The target is shikimate kinase from Bacillaceae: MRTIFLIGFMGCGKTTVGRLLAEELGLGFIDTDLEIENKAQKSISRIFLEEGEKRFRELETSLINEIAGKEMVVATGGGAILKEMNRQTMKKTGMVIFLEASEEEIAKRLANDETRPLLAGDKQKEIKERLAARLPLYHAASHTQIPVDGKAPETIVKEIAGWLKQA

The starting minibinder is: MSEASREAEEEARRILREIIERLENGDVGDLRRIWRLMKRLYRVLQENEDVLSERRIKRFERKLGFIYNFLWDLYYAEMSEVQEEEKKQ

Predicted structure:
């Protein structure tokens, strides 16, 4: 079977859903951010500091190209869909599933001690506007969208598996 | 906990708090400052790896990773511009 790519904004559940989906389908699982860190033997923050964002994006694209066509579930980093080349590779070689979360759901999932101010009050409107600006890219990159608001990861996995049988 | 460990952790938290406050209250013009603060936080962690536990360092690095993803997910165009400008210097 082709590669299964999960895309979506941070906090939408790509890694959790991806691991469970891979288990359900009997496939391997990769989180691209974690795999880049493992190959580089450095955290993403350290790669960015020492080698730059451009280098991180090169590693990300290289990994996507390496994975493309393999029978695996892949949770992508949030920035992967920003490059046209990545969107085209994923859509051409795999099944791309957009885990769609509302701005309210993202804010709820990302709330914690240190990041809550980023998602509170006035920032909620800005986040909504920026997410709306990203939707065309997510839609253009994906074969289907699975709403995640209020759903357990297991429910989302079953919906994805059902869609894959029909696709 | 040693006095050096406590001081290093307090400095890291102080920088992290400033990053979050600037993101909360700043406009696009603050992203260069925020980026430099993120680099400074990382340097503090590196310079104090002998007194901070590996678990503490990884905790801060995870928070940096979160902010990194937040910035590039929401402010990609602006962050790209900041990066281009820093490379020309």
């Amino acid at each position: 079977m082709r590669t299964i790519f999960l895309i979506g904004f941070m906090g939408c559940g790509k890694t959790t859903v991806g691991r469970l989906l891979a288990e359900e389908l009997g496939l391997g699982f990769i989180d691209t951010d974690l795999e880049i860190e493992n190959k580089a033997q450095k955290s993403i923050s350290r790669i960015f500091l020492e080698e730059g964002e451009k280098r991180f994006r090169e590693l990300e694209t290289s990994l996507i190209n390496e994975i493309a066509g393999k029978e695996m579930v892949v949770a992508t980093g949030g920035g992967a869909i920003l490059k046209e080349m990545n969107r085209q590779t994923m859509k051409k070689t795999g099944m791309v599933i957009f885990l769609e979360a509302s701005e309210e759901e993202i804010a709820k999932r990302l709330a914690n001690d240190e990041t809550r101010p980023l998602l509170a009050g006035d920032k909620q409107k800005e986040i909504k506007e920026r997410l709306a600006a990203r939707l065309p890219l997510y839609h253009a990159a994906s074969h289907t969208q699975i709403p995640v608001d209020g759903k357990a990861p297991e429910t989302i996995v079953k919906e994805i598996a059902g869609w894959l049988k029909q696709a | 906990m040693s006095e050096a460990s406590r001081e290093a952790e307090e400095e890291a938290r102080r920088i992290l708090r400033e990053i979050i406050e600037r993101l909360e209250n700043g406009d696009v013009g603050d992203l260069r400052r925020i980026w430099r603060l993120m680099k400074r936080l990382y340097r503090v962690l590196q310079e104090n790896e002998d007194v901070l536990s590996e678990r503490r360092i990884k905790r801060f690095e995870r928070k940096l990773g979160f902010i990194y993803n937040f910035l590039w997910d929401l402010y990609y165009a602006e962050m790209s511009e900041v990066q281009e400008e820093e490379k020309k210097q």

Every structure and binding outcome here is predicted by computer, not measured.

## An arginine in helix 1

The binder's E24 rests against the target's P117. Would the E24R candidate bind less well than the starting design, our incumbent? No, it is predicted to bind about as well, so the incumbent stays. Arginine still touches P117, suggesting that this contact is indifferent to charge.

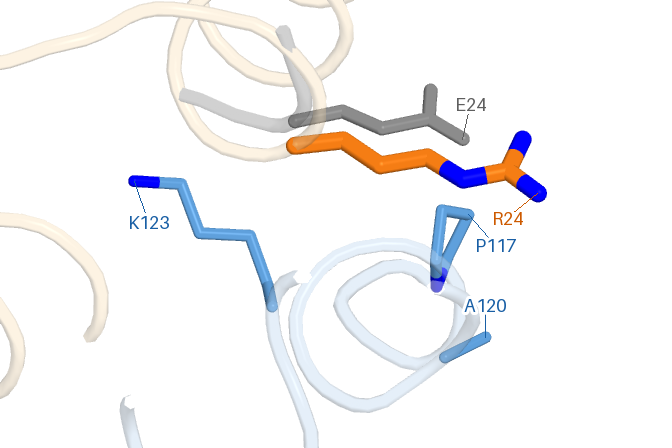
E24R near the target's P117, A120 and K123, with the old side chain gray, the new one orange and target residues blue. Only one of the repeated predictions is pictured each time, with dashes for its possible hydrogen bonds; the description keeps to bonds found in a majority of the models.

## Valine at 70

In binder helix 3, F70 lies against the target's M10 and L118. Can F70V out-bind the incumbent? No, it falls short in the prediction and is dropped. No reliable pose emerges; valine is probably too short to replace the ring between these hydrophobic neighbours.

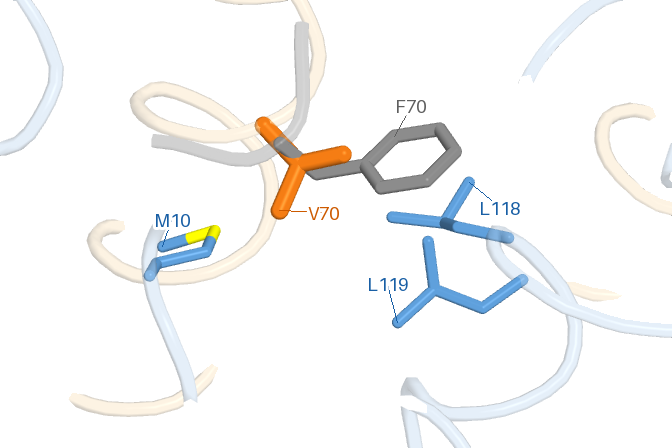
F70V beside the target's M10, L118 and L119.

## Positions 23, 75 and 78

The binder's L23 touches the target's L118, its loop residue Y75 hydrogen-bonds to E126, and its E78 forms a salt bridge with R130. How do L23P, Y75F and E78L together affect the favourability of binding? The predicted favourability goes down, and the incumbent stays. The pose becomes uncertain. Proline may disrupt helix 1 and leucine cannot form the salt bridge, but neither effect is isolated.

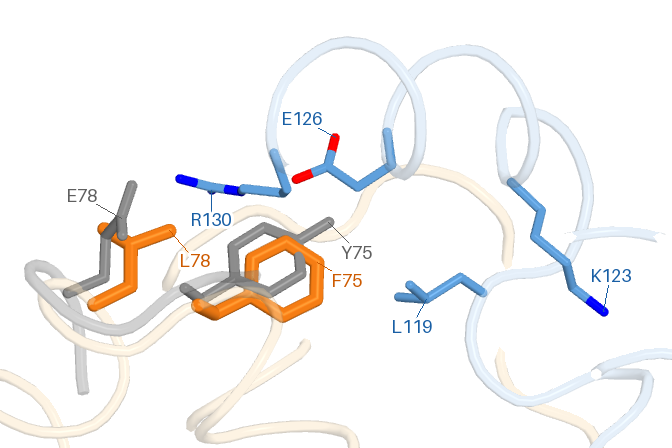
Y75F and E78L near the target's E126 and R130.

## Three aromatic replacements

The binder's I20 contacts the target's L118, Y68 contacts I44 and F48, and Y75 bonds to E126. Do I20F, Y68H and Y75F improve binding? No, predicted binding stays about the same, and none is kept. F20 also reaches the target's E114 and T115, H68 meets S45, F48 and L49, and F75 still lies against E126 and R130. The hydroxyl at 75 looks dispensable.

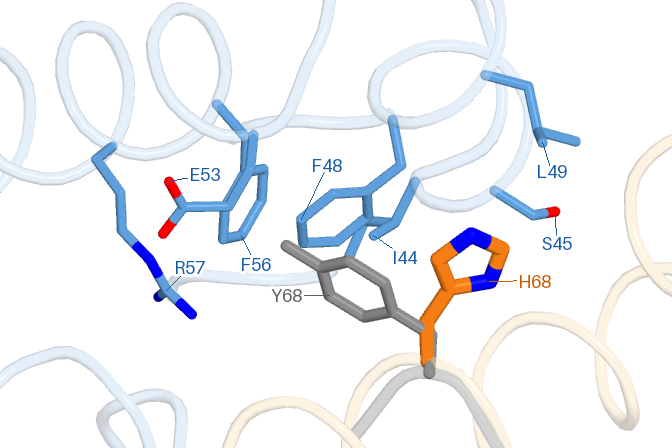
Y68H among the target's I44, S45, F48 and L49.

## Lysine at 61

E61, in binder helix 3, only grazes the target's S43 and S45. Does E61K outperform the incumbent? No, it is predicted to underperform badly and is discarded. There is no dependable pose. Such faint contacts don't explain the loss, though lysine might be repelled by the target's nearby R46.

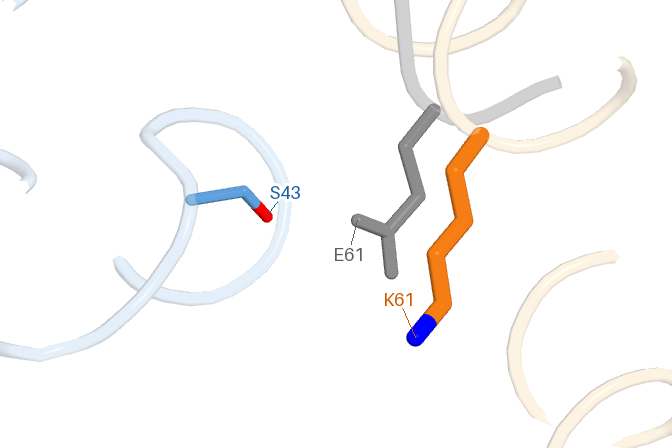
E61K beside the target's S43.

## Positions 39, 70 and 75

Consider K39M, F70L and Y75R. The binder's K39 touches the target's L49, F70 touches M10 and L118, and Y75 touches E126 and R130. Do these mutations raise, lower or preserve binding? They lower predicted binding sharply, so the incumbent stands. No convincing pose appears. Losing the ring at 70 is again a suspect, as is placing arginine beside the target's R130.

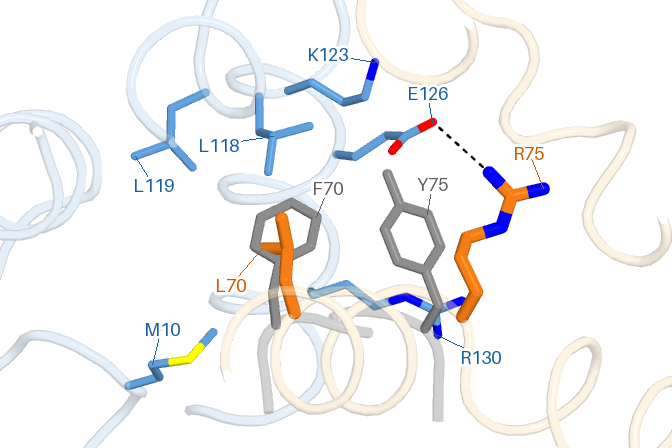
F70L and Y75R with the target's M10, L118, E126 and R130.

## A smaller ring in helix 2

The binder's W35 leans on the target's F48. Would W35F bind less well than the incumbent? No, about as well by prediction, and it is not adopted. F35 has no consistent target contact, while the binder's Y42 picks up the target's E50. The tryptophan contact is probably peripheral.

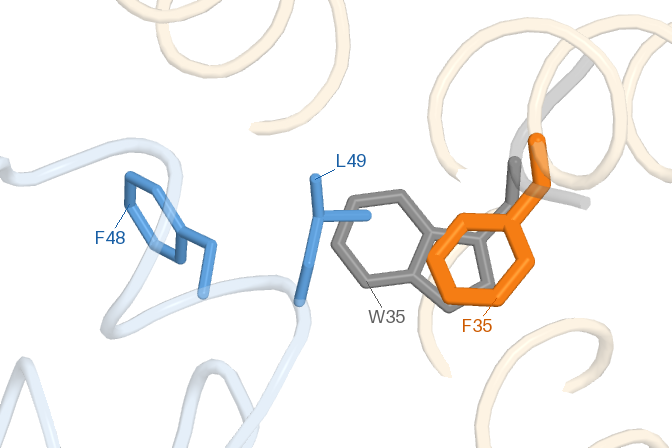
W35F near the target's F48 and L49.

## Three mutations along helix 3

The binder's E61 brushes the target's S43 and S45, F66 covers M10, L110 and T115, and D73 hydrogen-bonds to the backbone of M10 and G79. Can a candidate with E61L, F66N and D73H out-bind the incumbent? No, the prediction is a tie, and the incumbent remains. The pose is different, however: N66 bonds to the target's F48 and L49 backbone, H73 bonds to D33, and L61 makes no lasting contact. The tie therefore says little about these residues in the original pose.

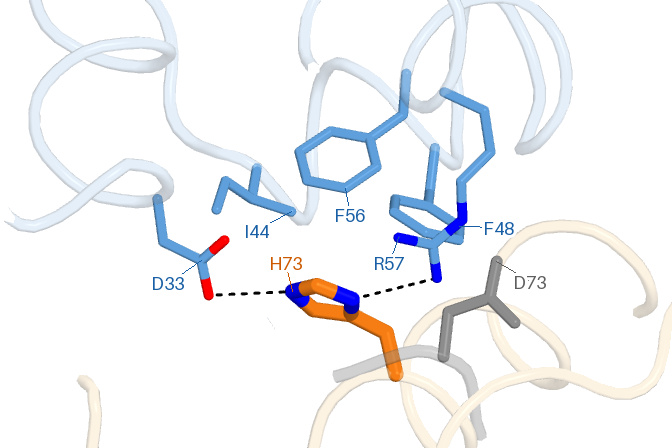
D73H near the target's D33, F48 and F56, with the old binder laid onto the new pose.

## Positions 70, 73 and 80

The binder's F70 meets the target's M10 and L118, D73 sits against F9 and G78, and S80, in helix 4, has no regular partner. How do F70Y, D73Q and S80R affect the favourability of binding? It goes up in the prediction, and this candidate becomes the incumbent. Y70 keeps a ring, touches the target's L119 and I127, and hydrogen-bonds to the L118 backbone. Q73 retains the bond to M10's backbone, and R80 forms a salt bridge with E53. Any of these could contribute.

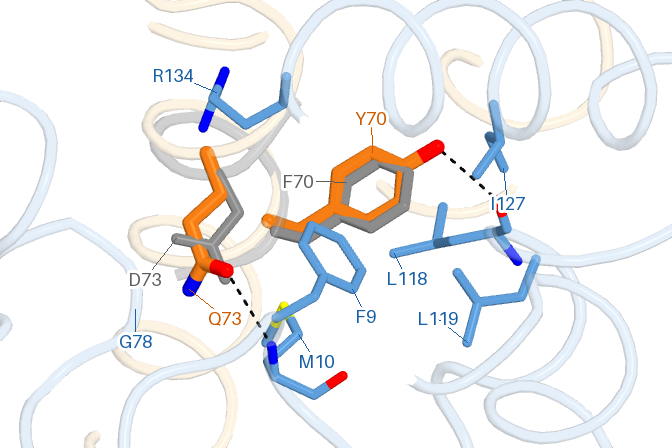
D73Q and F70Y among the target's F9, M10, G78, L118 and I127.

## Phenylalanine at 72

W72, in binder helix 3, spans the target's F48 and E53. Does W72F improve binding? No, predicted binding hardly changes, so W72 stays. The smaller ring keeps only E53, while the binder's W35 returns to F48, perhaps compensating.

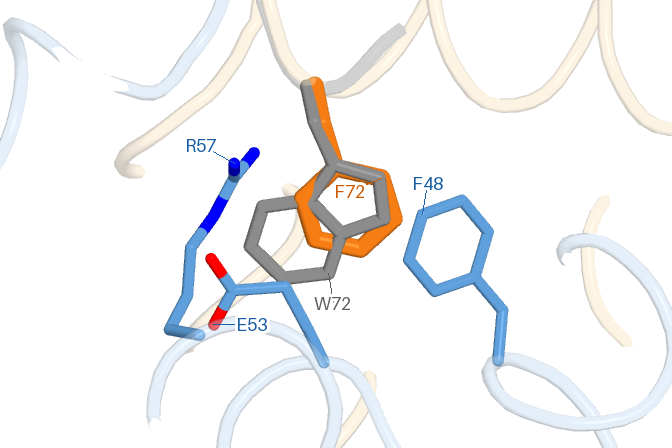
W72F beside the target's F48, E53 and R57.

## Three charged positions

In the incumbent, the binder's E24 touches the target's P117, E61 now bonds to S43 and forms a salt bridge with R46, and K63 pairs with E114. Does a candidate with E24D, E61Q and K63Q outperform it? No, its predicted binding is far weaker, and it is set aside. D24 bonds to the target's A120 backbone, but Q61 loses its contacts and Q63 only skims the surface. Removing two salt bridges is the likely cost.

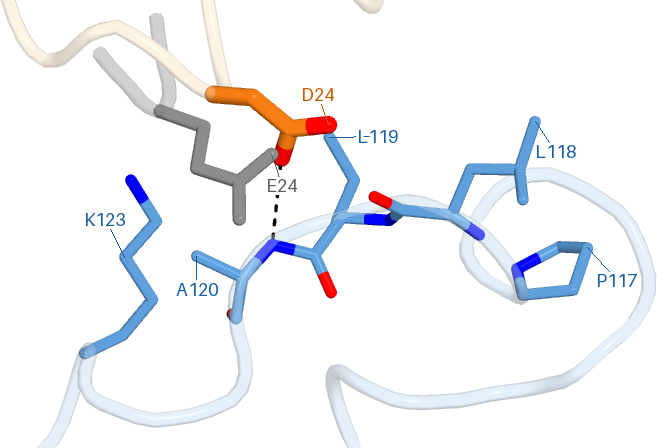
E24D near the target's P117 and A120.

## Positions 23, 61 and 66

Consider L23D, E61Y and F66Q. The binder's L23 touches the target's L118, E61 pairs with R46, and F66 covers M10, L110 and T115. Is binding raised, lowered or preserved? The prediction lowers it, leaving the incumbent in place. The pose shifts: D23 pairs with the target's K123, Y61 merely leans on R46, and Q66 keeps only T115. The new charge pairing apparently cannot repay the lost hydrophobic contacts and R46 salt bridge.

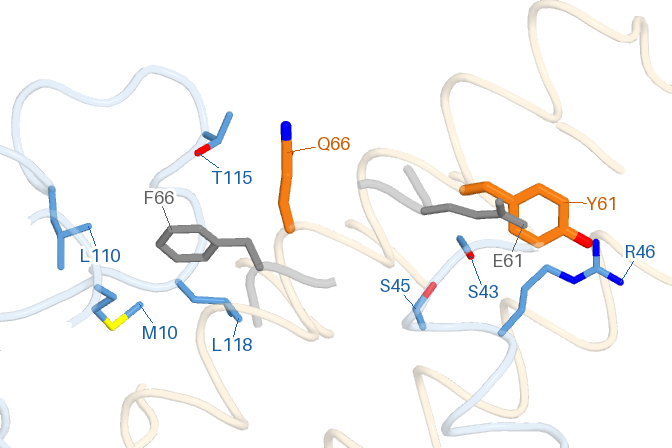
E61Y and F66Q with the target's M10, R46, L110 and T115.

## Threonine at 68

In binder helix 3, Y68 now presses on the target's S45, F48 and L49. Would Y68T bind less well than the incumbent? No, it is predicted to bind far better and takes over. T68 keeps S45 and F48, while the binder's Y76 and Q83 gain hydrogen bonds to the target's E53, and W35 regains F48. Tyrosine may have been too bulky to let the neighbouring residues settle.

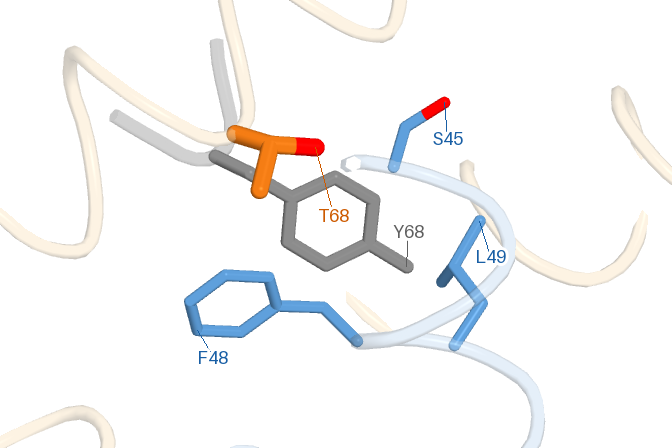
Y68T against the target's S45, F48 and L49.

## Positions 24, 42 and 83

The binder's E24 touches the target's P117, Y42 in helix 2 bonds to R46, and Q83 bonds to the E53 backbone. Can E24R, Y42H and Q83E together out-bind the incumbent? Yes, they are predicted to, and all are carried forward. H42 lies against the target's R46 and L49 and hydrogen-bonds to E50. E83 keeps the backbone bond and adds G52, despite sitting near E53's like charge. R24 still touches P117 and was neutral alone earlier, so the gain more plausibly comes from the other two.

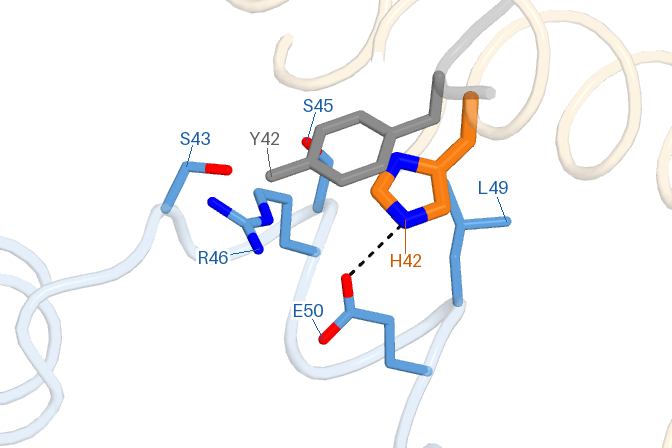
Y42H among the target's R46, L49 and E50.

## Two leucines and a proline

The binder's T68 touches the target's S45 and F48, N69 touches M10, and Y76 bonds to E53 and contacts L82. How do T68L, N69L and Y76P affect the favourability of binding? Predicted favourability goes up, giving a new incumbent. L68 adds the target's L49, and L69 reaches M10, D33, I44, F48 and F56. P76 meets R134 from the start of helix 4, where proline is easily tolerated. Filling the largely hydrophobic pocket around 69 is an attractive explanation, though no candidate tests it alone.

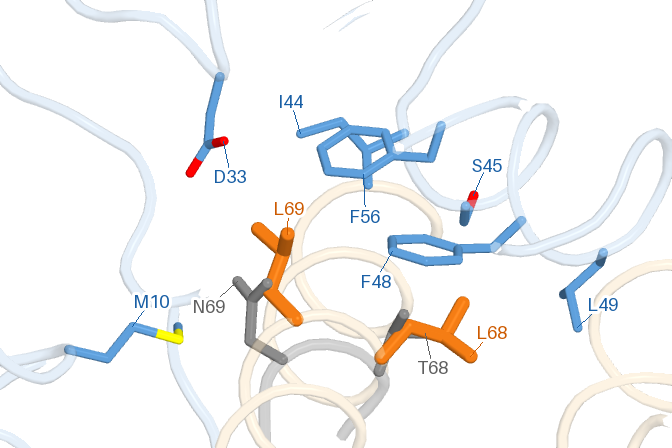
N69L and T68L among the target's M10, I44, F48, L49 and F56.

## Positions 64, 74 and 75

The binder's L64 touches the target's S45, L74 nestles against F9, I127 and R130, and Y75 rests on R130. Do L64F, L74Q and Y75F improve binding? No, the candidate is predicted to bind worse and is dropped. F64 adds the target's L49 and F75 adds L119, but Q74 makes only glancing contacts. A polar side chain probably suits that hydrophobic site poorly.

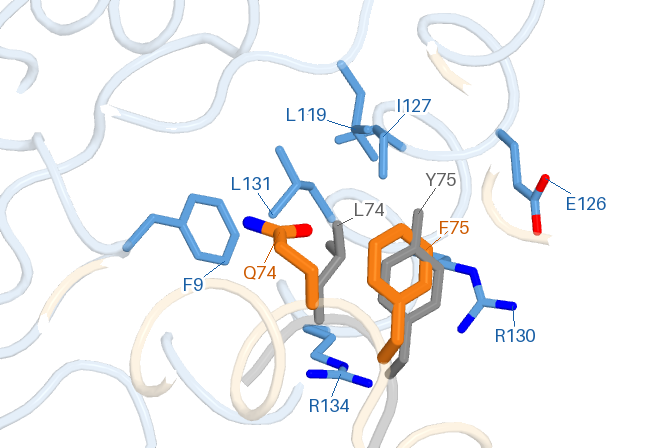
L74Q and Y75F near the target's F9, L119, I127 and R130.

## What this target wants

The best design, predicted to bind far better than the start, carries E24R, Y42H, Y68L, N69L, F70Y, D73Q, Y76P, S80R and Q83E: MSEASREAEEEARRILREIIERLRNGDVGDLRRIWRLMKRLHRVLQENEDVLSERRIKRFERKLGFILLYLWQLYPAEMREVEEEEKKQ

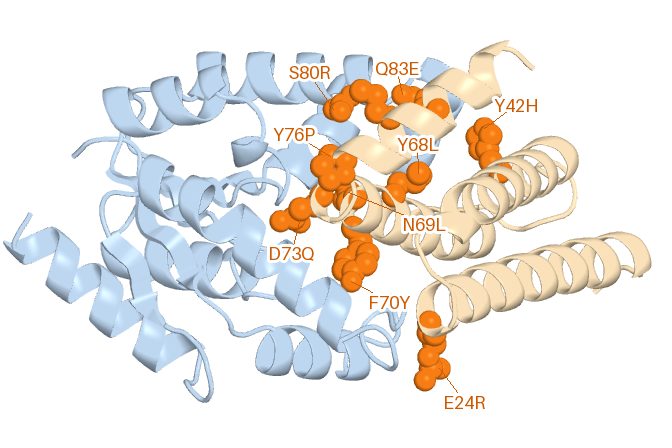
The final complex, with the target pale blue, the binder pale orange and side chains that differ from the start as orange spheres.

The predictions favor an interface carried by binder helix 3. They favor aromatic rings at 66 and 70 near the target's M10, leucine at 69 reaching toward F48 and F56, and leucine at 74 against F9 and I127. Position 68 does well with threonine or leucine, both smaller than tyrosine, and glutamine at 73 bonds to the target's backbone.

Around this core, the favored design pairs binder glutamates 61 and 78 with the target's R46 and R130, and H42 with E50. Positions 24, 35 and 72 tolerate the single swaps tried. The predictions argue against lysine at 61 and valine at 70 and, less directly because other mutations came along, against proline in helix 1, polar residues at 66 or 74, and neutralizing both 61 and 63.